# Mutating a minibinder against a K Homology domain-containing protein

The target is a K Homology domain-containing protein from Endopterygota.

Target sequence: MTDKFDLNGEEYYGIYDDKSKRKGGEDSSKRESETAGDTEENITSQRASEYVKELLAEKLSIDQHKLPNATRLIEQEVIKTQSIGRAPVRDFKYVDIYREKPIKVTVKVLVPVREYPKFNFVGKLLGPKGNSMKRLQEETMCKMAVLGRGSMKDRAREDELRNSLDPKYSHLMDDLHVEISALGPPAEAHARLAFALAEVRKYLIPDSNDIIRQEQIARVGIIF

Starting minibinder sequence: GMIEEFRRRLKEYPDLKELEEALEEAEKNPKSPTFRAIVAFALRLLDMRMEAGIQFEVTIEEQ

Predicted structure:
Amino acid sequence: MTDKFDLNGEEYYGIYDDKSKRKGGEDSSKRESETAGDTEENITSQRASEYVKELLAEKLSIDQHKLPNATRLIEQEVIKTQSIGRAPVRDFKYVDIYREKPIKVTVKVLVPVREYPKFNFVGKLLGPKGNSMKRLQEETMCKMAVLGRGSMKDRAREDELRNSLDPKYSHLMDDLHVEISALGPPAEAHARLAFALAEVRKYLIPDSNDIIRQEQIARVGIIF
Amino acid sequence: GMIEEFRRRLKEYPDLKELEEALEEAEKNPKSPTFRAIVAFALRLLDMRMEAGIQFEVTIEEQ
């Protein structure tokens, strides 16, 4: 179960990484502009208008019923920006000529097994033949793996690997989690993780349809 | 405002300490795209924590 996704010698633990293990990179923008000579007032007003448009687009892209606090904060920021007439750090017109060193940001998202002890989160996250996890990784441009106790189908094999103390399997000492990582310039890495969290959230909060569907699948399997 | 309440809420969750530290460091350059991206990331984490009780560990490594 070893996967490689870039040439820096790092290994990512995943179940169904696809043909594009070497697609983890992003292309830089070639747009360059370092403003000088423009009036600060005009630039500030344009940045505020652009920021409001981006906030409203972000608000439309989220599930406002499931993210009411995020929705409220976006709405408050729109009102504040329109009132003040200044955006915070939203000036991205210039190319990032400071070539910030790449970072790897990793978030371990603990799966809420205590709140839903009978729900098969691993099955939902991976989907048929791991296709849901593959799609998540492609869409978010993040590496993802389901790790920790309960992440493997074969419990005896999992116990064996955990007791082997092999560093590749040290994650088996942790509770079940989704490990999501992005490698790149700091702004891009954090932005990709923010998007990835929004998508992964959909798999970690079962609704009534998810529970009914899993019960129906378990019933069919039990018959034989 | 929003940023100040946001920082206050981050401090309530010790498992988000590394993210809080990254946010404080990035705030020294508040016009940077890095600061804004970290805010967006932290907003997603807080929303999931507040609405669903989901817990996290965040690690940031220079390459």

Every structure and binding outcome here is a computer prediction, and none comes from an experiment.

## Along the binder's third helix

What happens if we change binder glutamate 51, which only grazes target Arg201, to glutamine? The variant ranks level with the starting design, which remains the current lead. Gln51 hydrogen-bonds to Arg201, perhaps just trading a loose charge attraction for a neutral contact of similar worth.

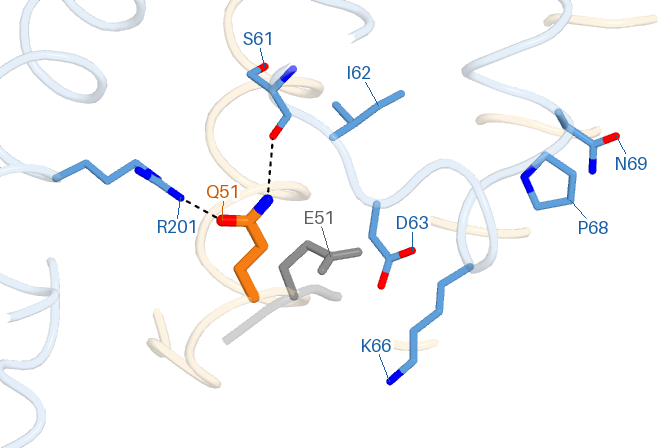
Glutamate 51 to glutamine near target Arg201, with the old side chain gray, the new one orange and target residues blue. Dashes in these pictures mark polar contacts in a single prediction; the text follows the consensus of the predictions, so the two can differ.

Binder Phe41 lies against target Val105, His190, Leu193, Ala194 and Leu197, while binder Met50 has no lasting contact. How does phenylalanine 41 to leucine fare alongside methionine 50 to glutamate? The pair ranks higher and becomes the current lead. Leu41 touches only His190, Leu193 and Ala194, and Glu50 stays off the target. Binder Val58 picks up target Val107, while binder Thr34 and Phe56 lose contacts. These shifts do not explain the gain, and neither mutation can be credited alone.

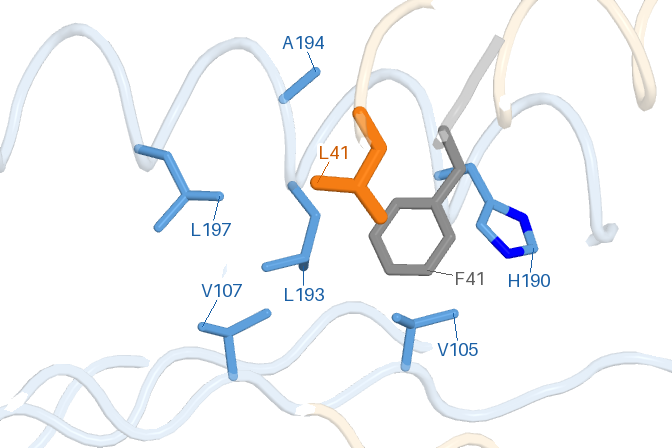
Phenylalanine 41 to leucine among target Val105, His190, Leu193, Ala194 and Leu197.

Binder Thr34 now rests on target Pro186 and Ala187, and binder Leu45 on target Leu197. What about threonine 34 to glutamate with leucine 45 to alanine? Predicted affinity rises, and both mutations are carried forward. Glu34 keeps the same partners, and Ala45 hardly reaches Leu197. Binder Phe56, however, now meets target Val107, Val109 and Leu197, so the smaller residue at 45 may leave room for that ring to settle.

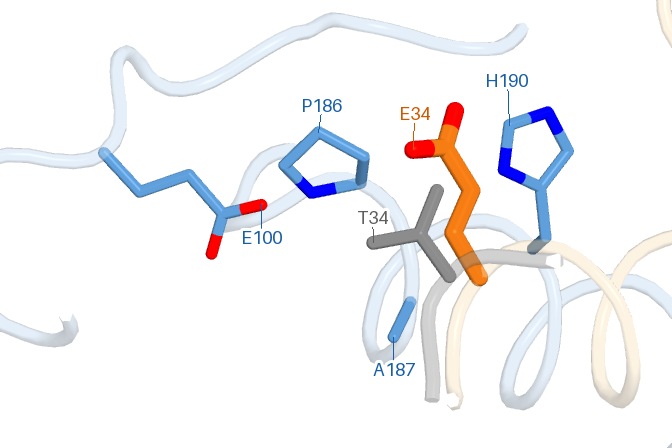
Threonine 34 to glutamate beside target Glu100, Pro186, Ala187 and His190.

## The helix face and the binder's loops

Binder Ala37 nestles against target Ala187, His190 and Ala191. The binder's terminal Gln63 makes a backbone hydrogen bond to target Pro102 and also touches Ile103, Lys104 and Leu183. What follows from alanine 37 to leucine with glutamine 63 to isoleucine? The variant scores far below the current lead. The model cannot place it reliably, so there are no new contacts to read. Leucine may be too large for the alanine's niche, though the terminal mutation could also contribute.

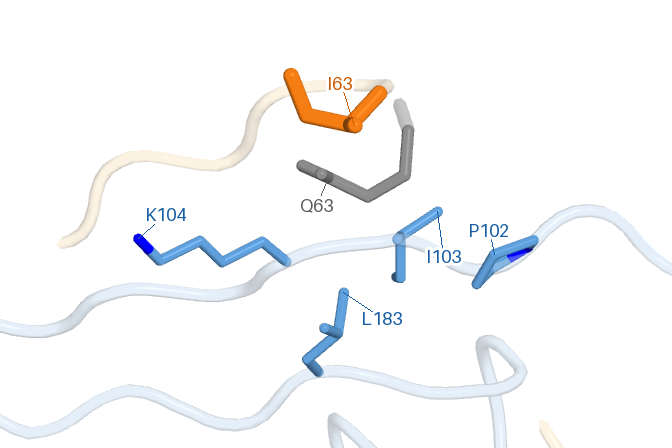
Glutamine 63 to isoleucine, overlaid on the earlier design's pose, with target Pro102, Ile103, Lys104 and Leu183.

In the loop after the helix, binder Gln55 leans on target Leu110 and hydrogen-bonds to it, backbone to backbone. Does glutamine 55 to arginine matter? It is predicted to be tolerated, with no real gain, and is not kept. Arg55 preserves both interactions, probably because one long side chain can lie against the leucine about as well as another.

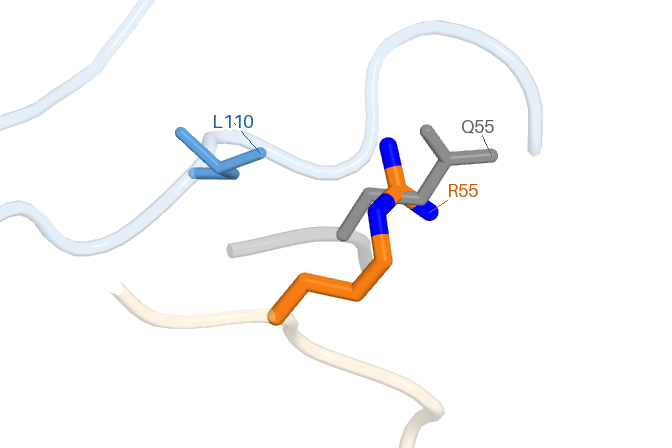
Glutamine 55 to arginine next to target Leu110.

Binder Glu34 contacts target Pro186 and Ala187, and binder Ala40 just brushes target Ala194. Where does glutamate 34 to isoleucine with alanine 40 to valine land? It ranks far lower. Ile34 keeps the same neighbours, Val40 presses on Ala194, and binder Leu41 gains target His190. The added contacts offer no clear explanation. Both new residues branch close to the backbone, which helices tend to disfavor, and valine may crowd the facing helix.

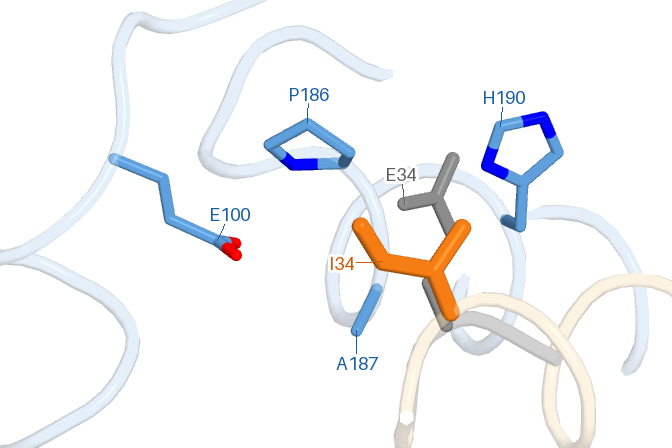
Glutamate 34 to isoleucine with target Glu100, Pro186, Ala187 and His190.

Binder Arg44 stretches across target Ala194, Leu197 and Ala198. What does arginine 44 to glutamine do? Predicted affinity holds about steady, and the current lead stays. Gln44 gives up Ala194 but retains Leu197 and Ala198. This patch is nonpolar, so the side chain's carbon stem probably matters more than its charged tip.

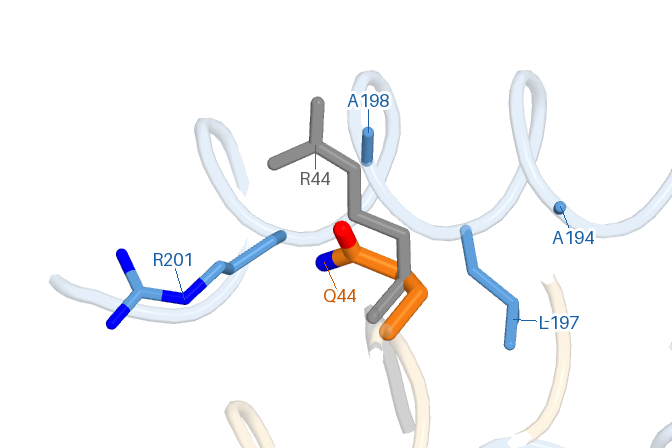
Arginine 44 to glutamine facing target Ala194, Leu197, Ala198 and Arg201.

## Around target Arg201 and the paired strands

Binder Asp47 forms a salt bridge with target Arg201, and Ile54 in the binder's loop touches target Leu204. What would you expect of aspartate 47 to glutamine with isoleucine 54 to tryptophan? By the model, this variant is far less likely to bind. Gln47 makes no lasting contact, while Trp54 spreads over target Pro112, Arg201, Leu204 and Ile205. Arg201 now pairs with binder Glu51 but also sits near the like charge of binder Arg44. That repulsion or the tryptophan's bulk may outweigh the added surface.

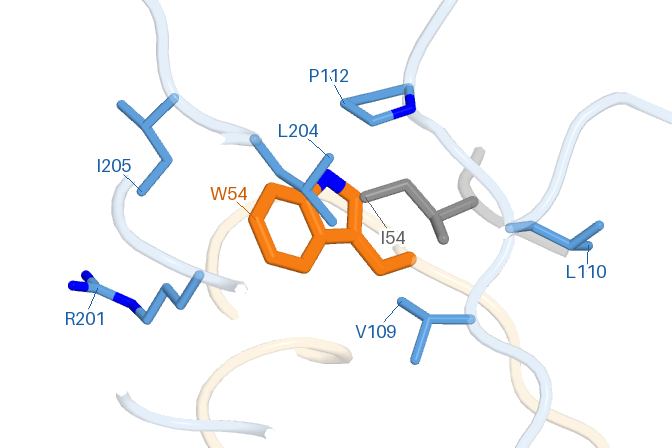
Isoleucine 54 to tryptophan among target Pro112, Arg201, Leu204 and Ile205.

On the binder's strand, Glu57 lies along target Lys108, with both a backbone hydrogen bond and a salt bridge. What if glutamate 57 to aspartate accompanies isoleucine 54 to phenylalanine, at the contact with target Leu204? The ranking hardly moves, and neither mutation is kept. Asp57 loses the salt bridge but holds the backbone bond. Phe54 reaches target Val109, Pro112, Leu204 and Ile205, while binder Asp47 loses its bridge to target Arg201. Gains and losses may roughly cancel.

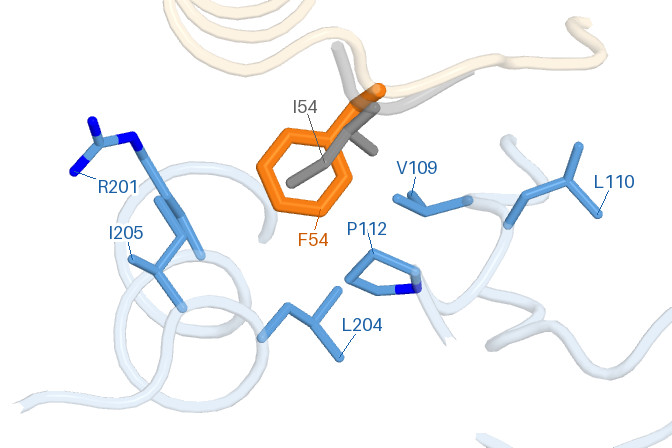
Isoleucine 54 to phenylalanine among target Val109, Pro112, Leu204 and Ile205.

Binder Leu41 now sits against target Leu193, Ala194 and Leu197, and binder Glu57 pairs with target Lys108. How do leucine 41 to lysine and glutamate 57 to lysine perform together? They are predicted to be severely damaging, and no dependable bound arrangement emerges. Either could be responsible: Lys41 would put a charge into a hydrophobic patch, and Lys57 would face another positive charge.

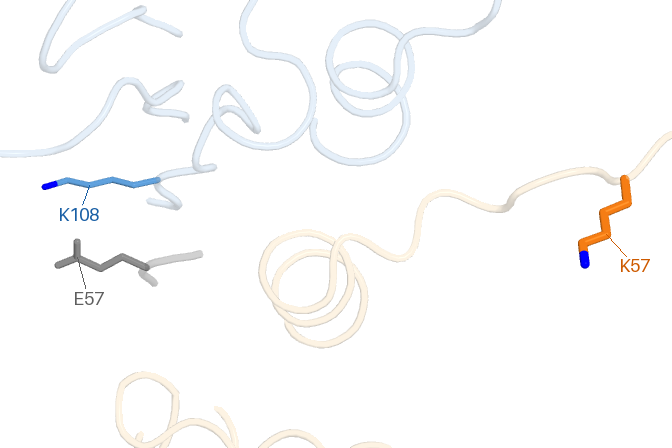
Glutamate 57 to lysine, overlaid on the earlier design's pose, beside target Lys108.

Binder Met48 touches target Leu197 and Arg201, while the backbone of binder Glu61 bonds to that of target Lys104. What comes of methionine 48 to glutamine with glutamate 61 to isoleucine? Predicted affinity falls steeply, and the binder's position is too uncertain to interpret. A polar amide may cover Leu197 poorly, but its effect cannot be separated from the mutation in the strand.

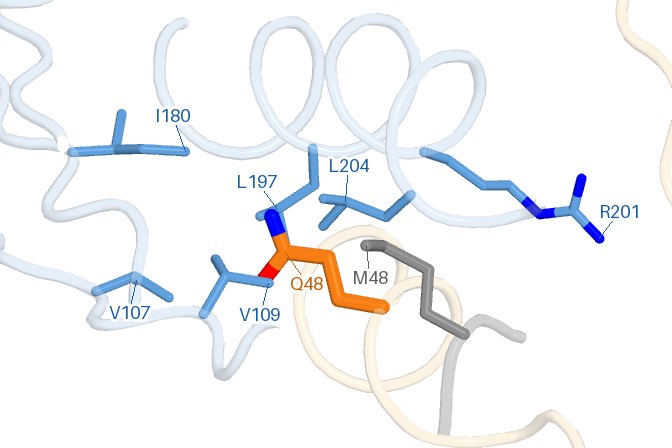
Methionine 48 to glutamine, overlaid on the earlier design's pose, with target Val107, Val109, Leu197 and Arg201.

Return to binder Ile54 and its contact with target Leu204. What does isoleucine 54 to phenylalanine do alone? It scores about even with the current lead, so isoleucine stays. The ring again adds target Val109, Pro112 and Ile205. Meanwhile binder Arg44, Asp47 and Ala52 lose their respective interactions with target Ala194, Arg201 and Ile205. The larger residue seems to redistribute contact without a net benefit.

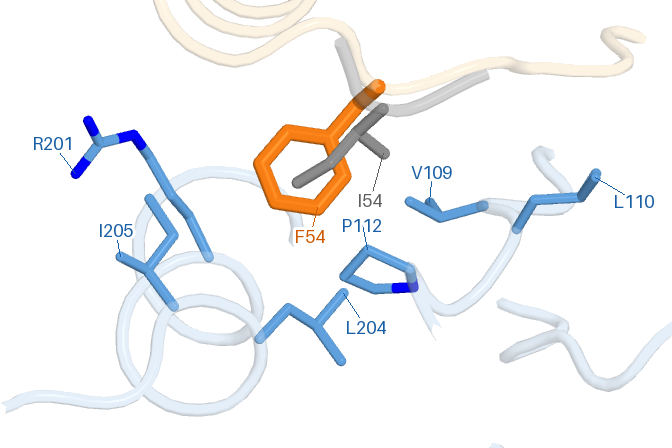
Isoleucine 54 to phenylalanine with target Val109, Pro112, Arg201, Leu204 and Ile205.

## The target's helix surface and Leu110

Binder Glu34 lies on target Pro186 and Ala187, and binder Arg44 on target Ala194, Leu197 and Ala198. What is the effect of glutamate 34 to threonine with arginine 44 to glutamate? The pair is predicted to be tolerated, leaving the current lead in place. Thr34 keeps the same partners, and Glu44 still touches Leu197 and Ala198. Unless the mutations offset each other, neither position appears to need a particular charge.

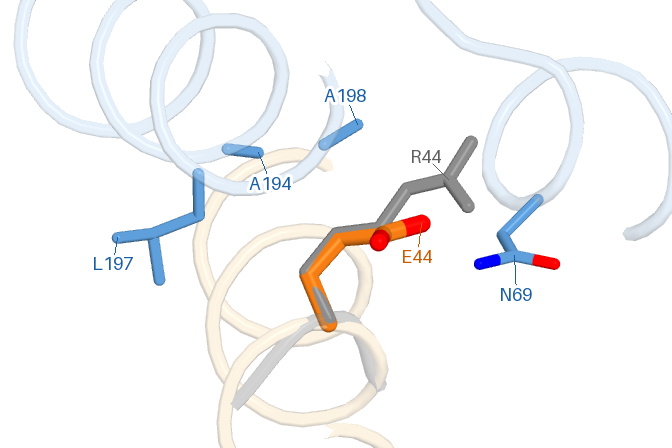
Arginine 44 to glutamate, with the old binder overlaid on the new pose, near target Ala194, Leu197 and Ala198.

With binder Met48 against target Leu197 and Arg201, and binder Gln55 against target Leu110, how should methionine 48 to leucine plus glutamine 55 to proline turn out? The variant ranks lower. Leu48 keeps Arg201 but exchanges Leu197 for target Val109. Pro55 retains the backbone bond and contact with Leu110, yet binder Glu57 loses its side-chain interactions with target Lys108. Poorer cover of Leu197 or a stiffened loop could account for the decline.

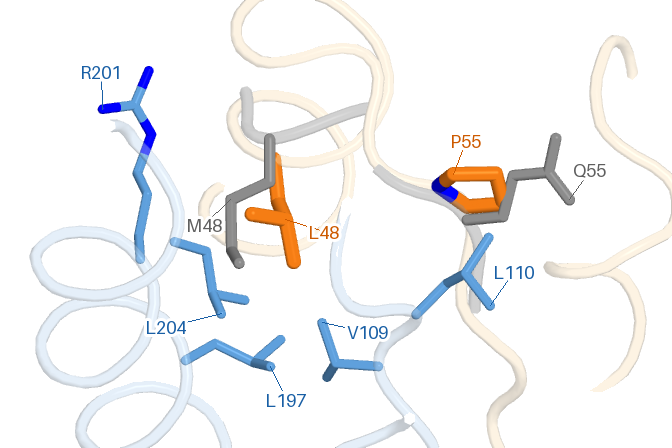
Methionine 48 to leucine and glutamine 55 to proline, with target Val109, Leu110, Leu197 and Arg201.

Binder Ala37 fits against target Ala187, His190 and Ala191, whereas binder Glu62 only skims target Pro102 and Ile103. What about alanine 37 to serine with glutamate 62 to tryptophan? The model finds this variant less likely to bind. Ser37 keeps its neighbours and adds a hydrogen bond to the Ala187 backbone, and Trp62 settles on Ile103. The contacts alone do not explain the loss, although burying a hydroxyl may cost more than its bond repays.

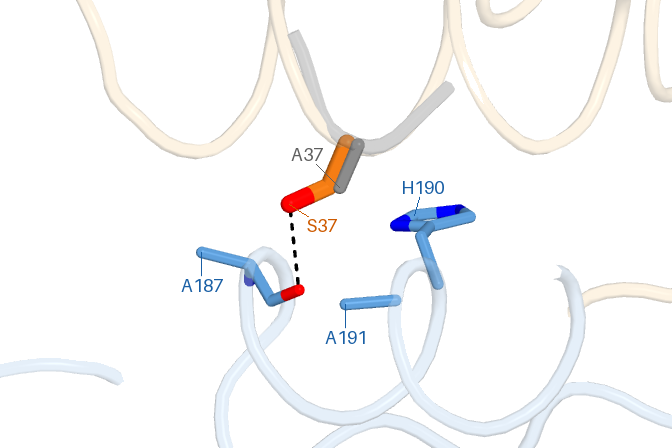
Alanine 37 to serine against target Ala187, His190 and Ala191.

Binder Leu41, which touches target Leu193, Ala194 and Leu197, arrived as half of a pair. What happens when we reverse only that half, changing leucine 41 to phenylalanine? The variant scores above the current lead and replaces it. Phe41 keeps those partners and adds target Val105, Val107 and His190, apparently filling the space between the target's helix and strand. The earlier gain may therefore have come from Glu50, or the preference at 41 may have shifted once positions 34 and 45 changed.

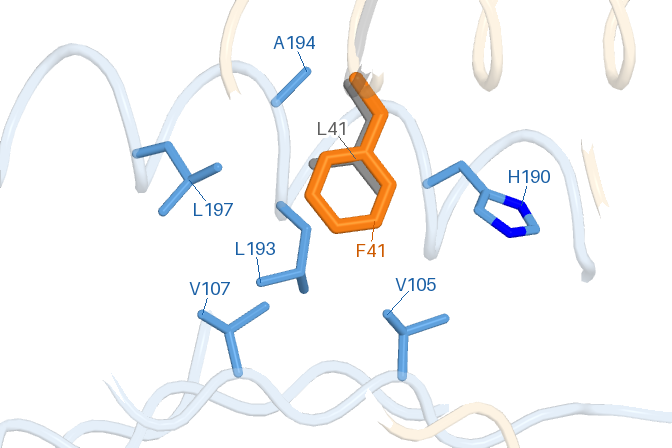
Leucine 41 to phenylalanine, with the old binder overlaid on the new pose, among target Val105, Val107, His190, Leu193, Ala194 and Leu197.

Now that binder Phe41 spans from target Val105 and Val107 to the target's helix, how does phenylalanine 41 to isoleucine compare? Predicted affinity falls sharply. Ile41 touches target His190, Leu193 and Ala194 but misses Leu197 and both valines. Hydrophobicity alone seems insufficient here, since the site appears to reward the reach and flat shape of the ring.

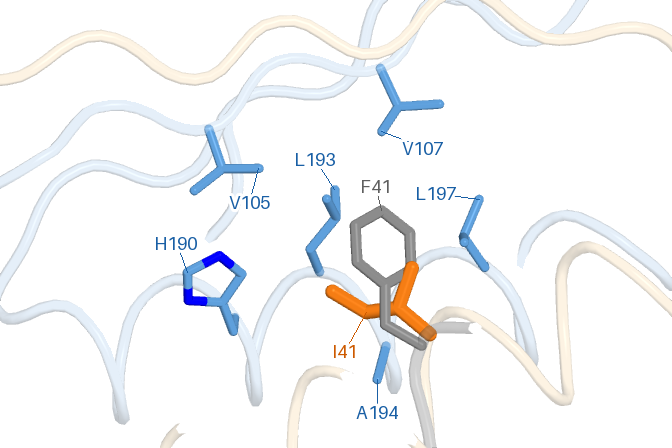
Phenylalanine 41 to isoleucine among target Val105, Val107, His190, Leu193, Ala194 and Leu197.

Binder Gln55 both rests on target Leu110 and bonds to its backbone. What does glutamine 55 to glycine change? The mutation is predicted to be damaging and is not adopted. The backbone bond survives, but the side-chain contact disappears, and binder Ala52 leaves target Arg201. Glycine probably uncovers Leu110 and may also loosen the loop.

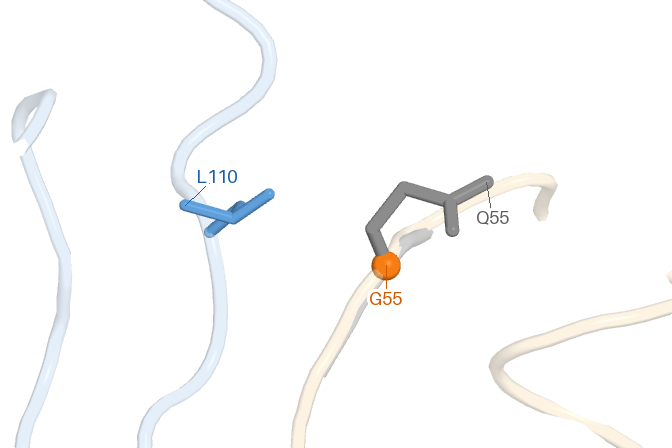
Glutamine 55 to glycine beside target Leu110.

## The interface as a whole

The best design overall is the variant that restores Phe41. It differs from the start by threonine 34 to glutamate, leucine 45 to alanine and methionine 50 to glutamate, none of which is tested alone. It ranks far higher than the starting design, and its interface is predicted with confidence.

Final sequence: GMIEEFRRRLKEYPDLKELEEALEEAEKNPKSPEFRAIVAFALRALDMREEAGIQFEVTIEEQ

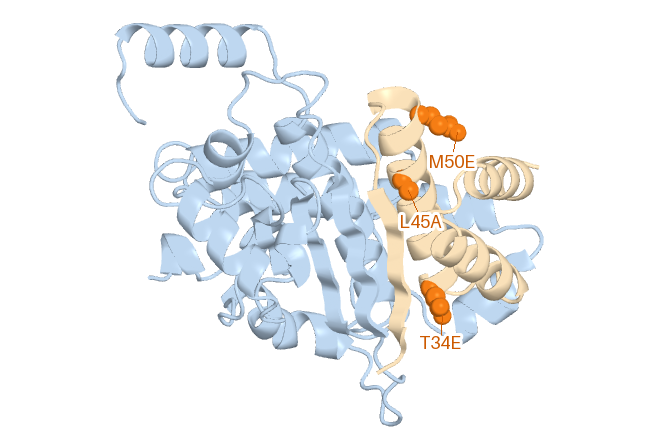
The whole final complex, with the target pale blue, the binder pale orange and side chains that differ from the start as orange spheres.

So what does this target want from a binder? The predictions favor a helix laid against the target's nonpolar surface from Pro186 to Ala198. The clearest preference is for phenylalanine at binder position 41, where leucine ranks lower and isoleucine far lower. Around that ring, the paired mutations suggest keeping small alanines at 37, 40 and 45 and a flexible, nonpolar methionine at 48.

Beside the helix, the favored design pairs its backbone with the target's, joining binder residues 55, 57, 59, 61 and 63 to target Leu110, Lys108, Thr106, Lys104 and Pro102. Binder Phe56 and Ile60 cover the valines of that target strand. Position 55 suits a long side chain such as glutamine or arginine, and position 54 accepts isoleucine or phenylalanine.

Charge seems to matter less at binder positions 34, 44 and 51, and the salt bridges from Asp47 and Glu57 can be lost without a lower ranking. The predictions argue directly against isoleucine at 41 and glycine at 55. More tentatively, because these mutations come in pairs, they argue against a charge at 41, bulk or polarity at 37, a branched residue at 34 or 40, and tryptophan at 54.